The target is an SH3 domain-containing protein from Alphaproteobacteria: MRYRVIEGWTATYPTAIAVRRGDPVTLDGRRDDWEGHLWVWAQARDGCEGWIPDDCVADGQATRDFDAMELTCGAGAILEGIEQTHGWVLCRASDGRSGWVPSNTLVALSD

The starting binder is an antibody Fv: VH: QVQLVQSGAEVKKPGASVKVSCKASGYTFTFYYINWMRQAPGQGLEWMGWINPSSGGTTYADKFQGRVTFTLDTSISTAYMELSRLRSDDTAVYYCARDLQPRGLGLVGYWGQGTLVTVSS VL: DVVMTQSPLSLPVTLGQPASISCRSSQSLQFSPGNSYLHWYLQKPGQSPQLLIYLTSYRASGVPDRFSGSGSGTDFTLKISRVEAEDVGVYYCMQNRQTPLTFGQGTKLEIK

The site is rich in aromatics (W9, Y13, W34, W39, W41, W51, W88) and acidic residues (E7, D32, D33, E35, E49, E70), with R30 adding a positive charge. Binder residues carry H: or L: for the heavy or light chain, target residues have no prefix, and numbering is sequential along each chain. All structures here are modeled, so every effect on binding is a prediction and not a measurement. Each mutant is built on and compared with the incumbent, the best design so far.

H:S55H scores level with the starting design, which remains the incumbent. In CDR-H2, histidine rests against D33 just as serine does, while nearby H:N52 trades a hydrogen bond to the D33 backbone for one to D32. The larger side chain seems to fit without adding anything useful.

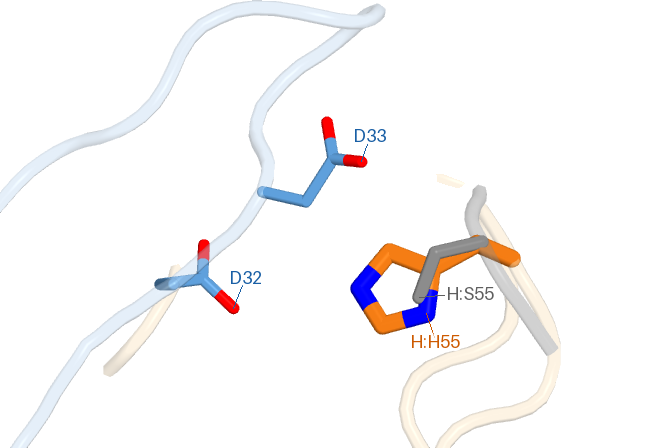
H:S55H is shown near D32 and D33, with the old side chain gray, the new one orange and target residues blue. The close-ups each come from a single predicted structure, whose polar contacts are dashed; the text follows the consensus of the predictions, so the two can differ.

L:S32R comes out behind in the prediction and is dropped. This CDR-L1 serine sits against C48, whereas the arginine cannot be placed reliably. A long, charged side chain may be hard to accommodate here, though no modeled contact confirms that.

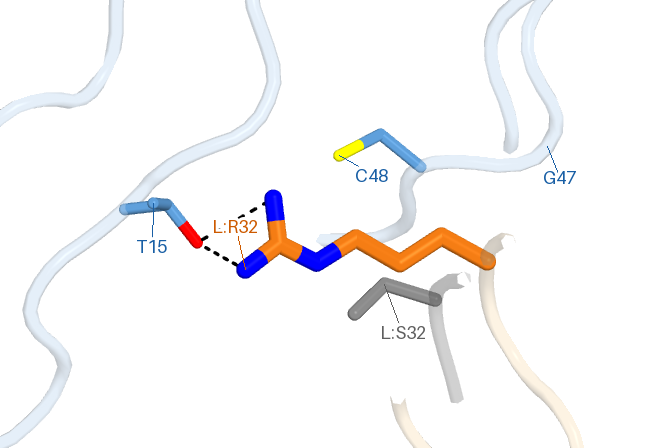
L:S32R is shown with target residues T15, G47 and C48.

With H:Q101G + L:S32A, predicted affinity increases sharply, and the pair is carried forward. In CDR-H3, the glutamine lies against T12 and hydrogen bonds to its backbone; glycine instead uses its own backbone to bond to Y13. New packing appears between H:L100 and T12, H:Y32 and W9, and H:F31 and target P102. The light-chain alanine leaves C48 and only grazes Q43, and R30 loses its packing with H:L105 and its backbone-mediated bond from L:R97. Glycine may let the heavy-chain loops settle closer to the target, but neither substitution is tested alone, so the credit belongs to the pair.

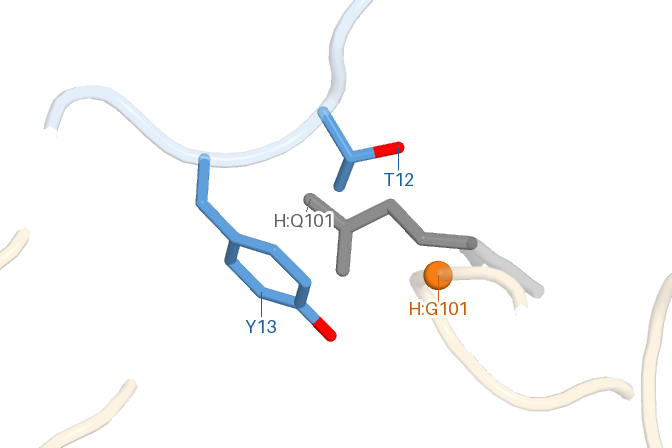
H:Q101G is shown with target residues T12 and Y13.

H:Y33S + H:L105V scores far below the new incumbent. The CDR-H1 tyrosine hydrogen bonds to D32, while the much shorter serine makes no lasting contact. In CDR-H3, leucine spans W41 and W51, but valine reaches only W41. The bonds from H:N52, H:S54 and H:G101 also disappear, although L:L55 picks up Y13. Lost reach at either position could explain the result.

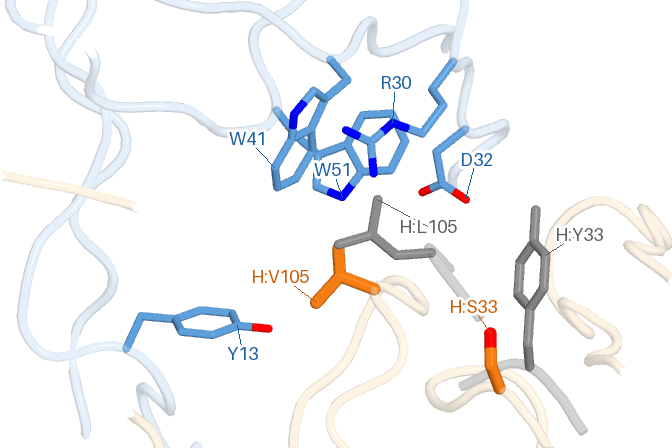
H:L105V and H:Y33S are shown with Y13, R30, D32, W41 and W51 of the target.

L:N96Y is strongly disfavored by the calculation. The CDR-L3 asparagine bonds to R30 through its backbone, and the tyrosine finds no stable partner. H:G101 also loses its bond to Y13, which now contacts H:L105. Since both lost bonds involve the binder's main chain, the bulky ring probably disturbs how the loops sit.

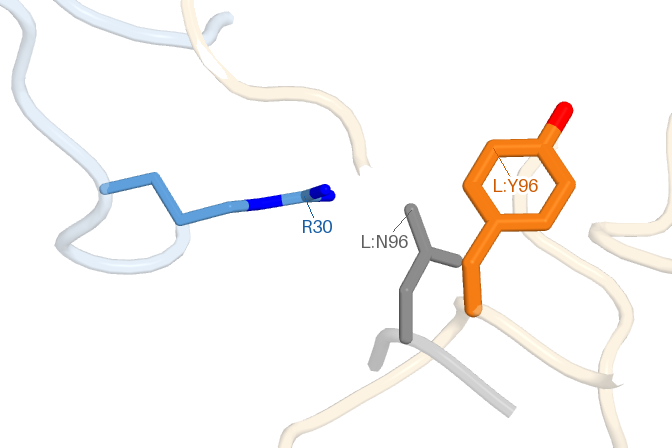
L:N96Y is shown with target residue R30.

H:Y33D + L:P33L is far inferior by the score. Aspartate loses the tyrosine's bond to D32 and brings negative charge toward an acidic patch, which is likely unfavorable. In CDR-L1, proline only skims Q43 and G47, while leucine forms a backbone hydrogen bond to Q43. Elsewhere, gains such as a salt bridge from H:R103 to D32 come with losses: H:F31 leaves target P102, H:Y32 leaves W9, and H:S54 releases E35. Removal of H:Y33 is again a suspect, though it is not isolated.

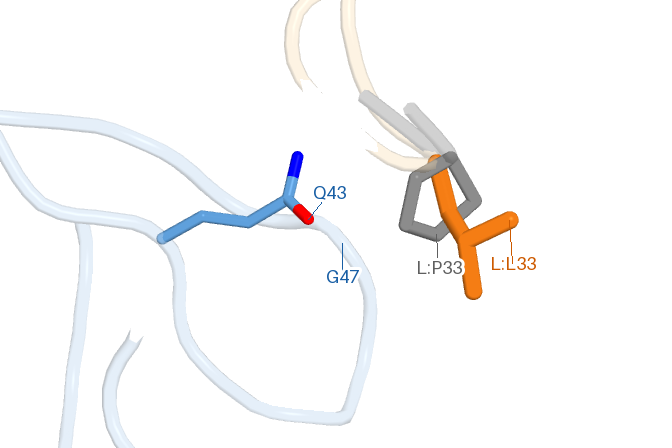
L:P33L is shown with target residues Q43 and G47.

For H:L105F + L:Y37W, predicted affinity decreases steeply. Phenylalanine lies against R30 instead of filling the leucine's place by W41 and W51. The CDR-L1 tryptophan touches W41 but lacks the tyrosine's hydrogen bonds to W41 and E49. Both side chains grow, and either may be too large for its space, even on so aromatic a surface.

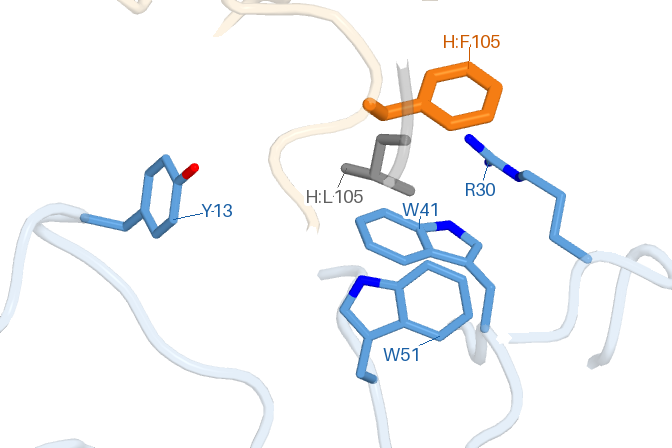
H:L105F is shown with Y13, R30, W41 and W51 of the target.

H:S54F falls far behind the incumbent in the prediction. The CDR-H2 serine hydrogen bonds to the E35 backbone, which a phenylalanine side chain cannot do. The ring's position is uncertain, so the missing hydroxyl and added bulk are only plausible causes.

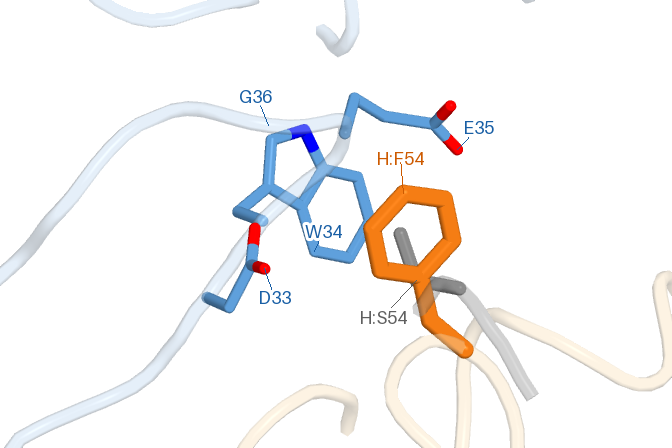
H:S54F is shown with target residues D33, W34, E35 and G36.

The calculation heavily disfavors H:Y32I. This CDR-H1 tyrosine lies against W9, and isoleucine has no well-defined placement. A flat ring probably suits the tryptophan better than a branched aliphatic group does, so hydrophobicity alone may not be enough.

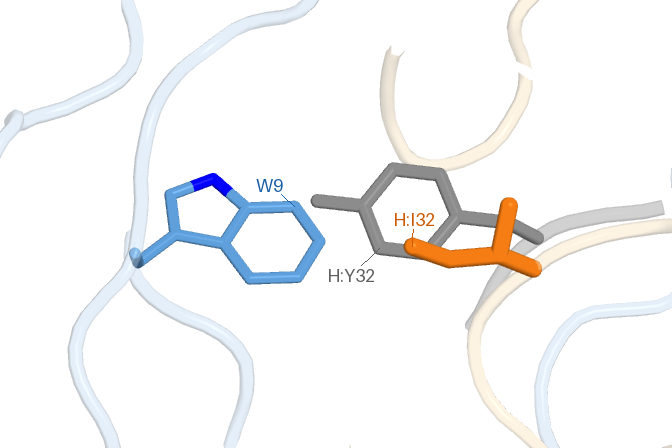
H:Y32I is shown with target residue W9.

H:L105P scores far below the incumbent. Leucine contacts W41 and W51, while the model leaves the proline's position unresolved. Proline has less reach and restricts the backbone, and either could upset CDR-H3. This single substitution shows that the position matters in itself, consistent with the valine and phenylalanine double mutants.

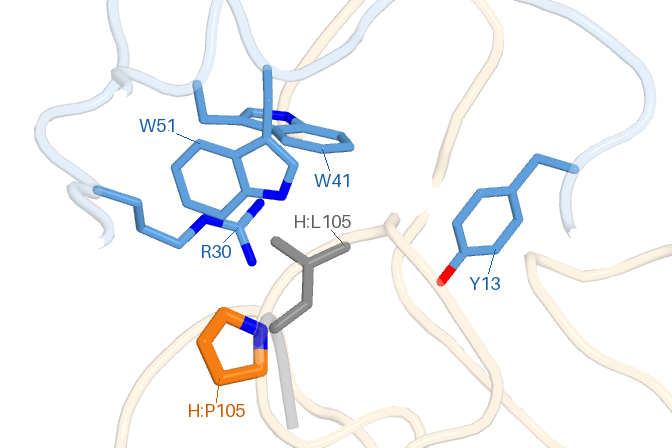
H:L105P is laid onto the earlier design's pose, with target residues Y13, R30, W41 and W51.

H:F31N comes out ahead in the prediction and becomes the incumbent. In CDR-H1, phenylalanine touches W9, W34, P102, N104 and T105 of the target. Asparagine keeps the tryptophan contacts and hydrogen bonds to N104, although H:T28 loses its bond to E7. Where aromatic and polar residues meet, a small amide with a specific partner appears to be worth more than broader nonpolar contact.

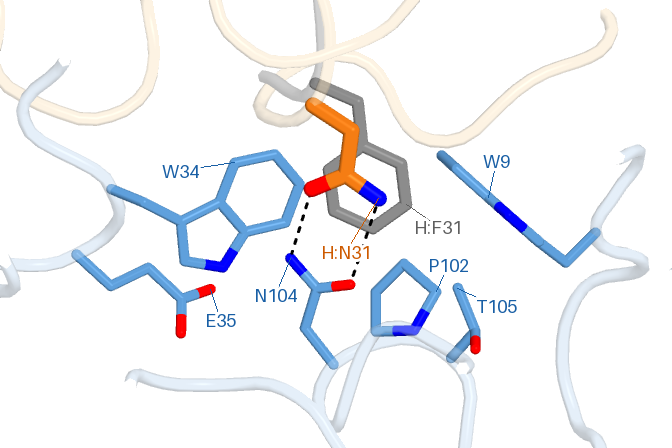
H:F31N is shown with target residues W9, W34, E35, P102, N104 and T105.

H:G101A + H:P102T brings a large decrease in predicted affinity. Alanine presses on T12 and Y13, which glycine only brushes in this incumbent, and threonine retains the proline's contacts with W9, W34 and W88. L:L55 gains Y13, but H:N31 loses W9 and the H:G104 backbone loses its bond to D32. The local packing does not explain such a drop. Glycine and proline both have unusual backbone preferences, so altered loop geometry is a reasonable guess.

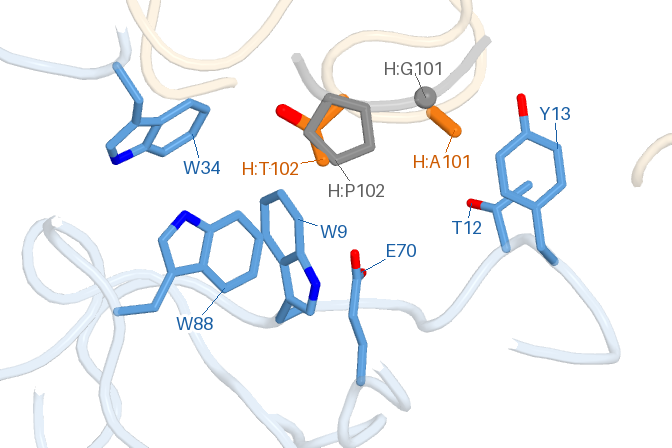
H:P102T and H:G101A are shown with W9, T12, Y13, W34, E70 and W88 of the target.

H:T28H + H:G101L is inferior by the score. The CDR-H1 threonine makes only glancing contact, while histidine bonds to E7 through both backbone and side chain and rests against E7 and N104. Leucine contacts T12 and Y13, and H:R103 gains a salt bridge to D32. However, H:L100 leaves T12, and H:P102 leaves W34 and W88. A side chain at H:101 may displace its neighbors, which would fit the glutamine and alanine designs too, but the histidine's own effect is unknown.

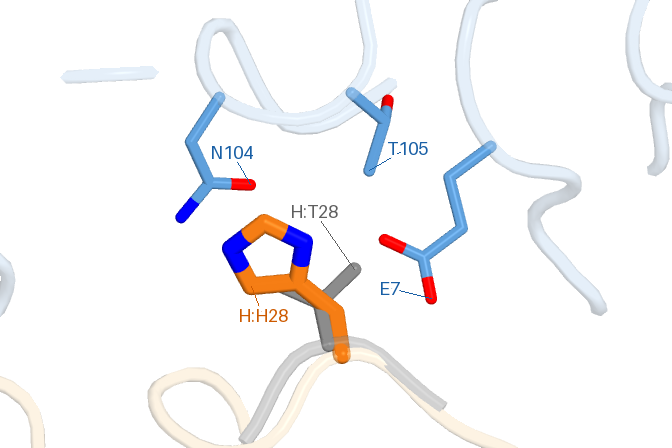
H:T28H is shown with target residues E7, N104 and T105.

H:R103F + L:Y37F is favored by the calculation, and both substitutions are kept. The CDR-H3 arginine occupies a pocket formed by D32, W34, W39, W51 and W88, with a salt bridge to E70 and a backbone hydrogen bond to W51. Phenylalanine fills the same pocket without those polar links. Likewise, L:F37 rests on W41 in place of the tyrosine's bonds to R30, W41 and E49. H:T28 regains E7 and H:P102 adds E70, while packing is lost between H:N31 and W9, H:L105 and W51, and L:F31 and T26. Burying neutral rings among tryptophans may cost less than stripping water from charged or polar groups, though the two effects cannot be separated.

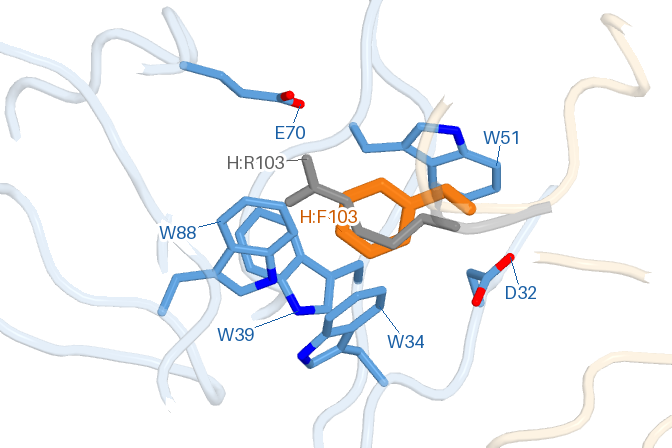
H:R103F is shown with target residues D32, W34, W39, W51, E70 and W88.

L:Q30V leaves predicted affinity essentially unchanged, so the incumbent stays. Glutamine and valine both make only marginal contact with E49, which suggests that this CDR-L1 side chain contributes little.

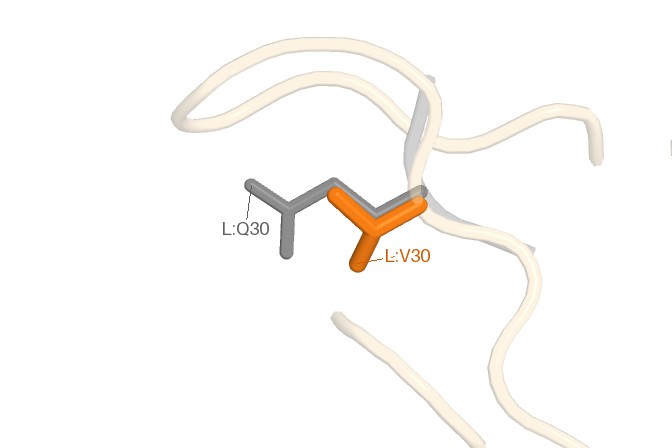
L:Q30V is shown with no target residue close enough to draw.

The best design overall is H:F31N + H:Q101G + H:R103F + L:S32A + L:Y37F, which scores far above the start and has a confidently modeled interface: VH: QVQLVQSGAEVKKPGASVKVSCKASGYTFTNYYINWMRQAPGQGLEWMGWINPSSGGTTYADKFQGRVTFTLDTSISTAYMELSRLRSDDTAVYYCARDLGPFGLGLVGYWGQGTLVTVSS VL: DVVMTQSPLSLPVTLGQPASISCRSSQSLQFAPGNSFLHWYLQKPGQSPQLLIYLTSYRASGVPDRFSGSGSGTDFTLKISRVEAEDVGVYYCMQNRQTPLTFGQGTKLEIK

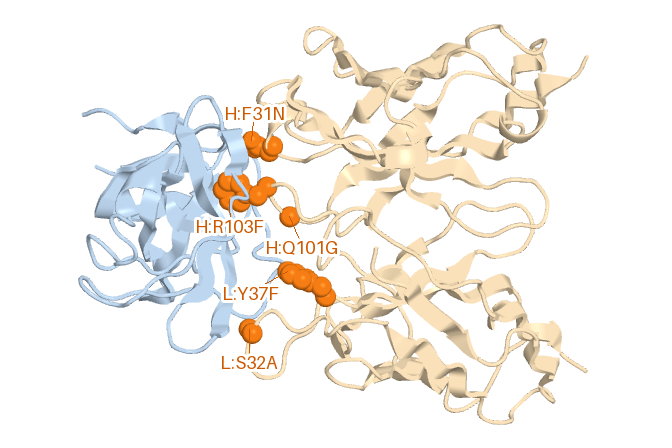
The whole final complex is shown with the target pale blue, the binder pale orange and side chains that differ from the start as orange spheres.

For this target, the predictions favor a largely nonpolar CDR-H3 laid across the aromatic surface. H:F103 fills the tryptophan pocket, H:P102 meets W9, W34 and W88, H:L100 covers T12, and H:L105 sits against Y13 and W41. Glycine at H:101 appears to help its neighbors fit, although that evidence comes entirely from double mutants.

Around this core, they favor well-placed hydrogen bonds: H:N31 to N104, H:Y33 to D32, and H:N52 and H:S54 to the backbone of D33 and E35. Aromatic support comes from H:Y32 on W9 and L:F37 on W41, with a small residue at L:32 beside C48. H:55 and L:30 tolerate the substitutions tried.

The predictions argue against bulk at H:54, L:32 and L:96, against replacing the tyrosines at H:32 and H:33 with smaller residues, and against disturbing H:G101, H:P102 or H:L105. Extra contacts at one position are a poor guide unless the surrounding loops keep theirs.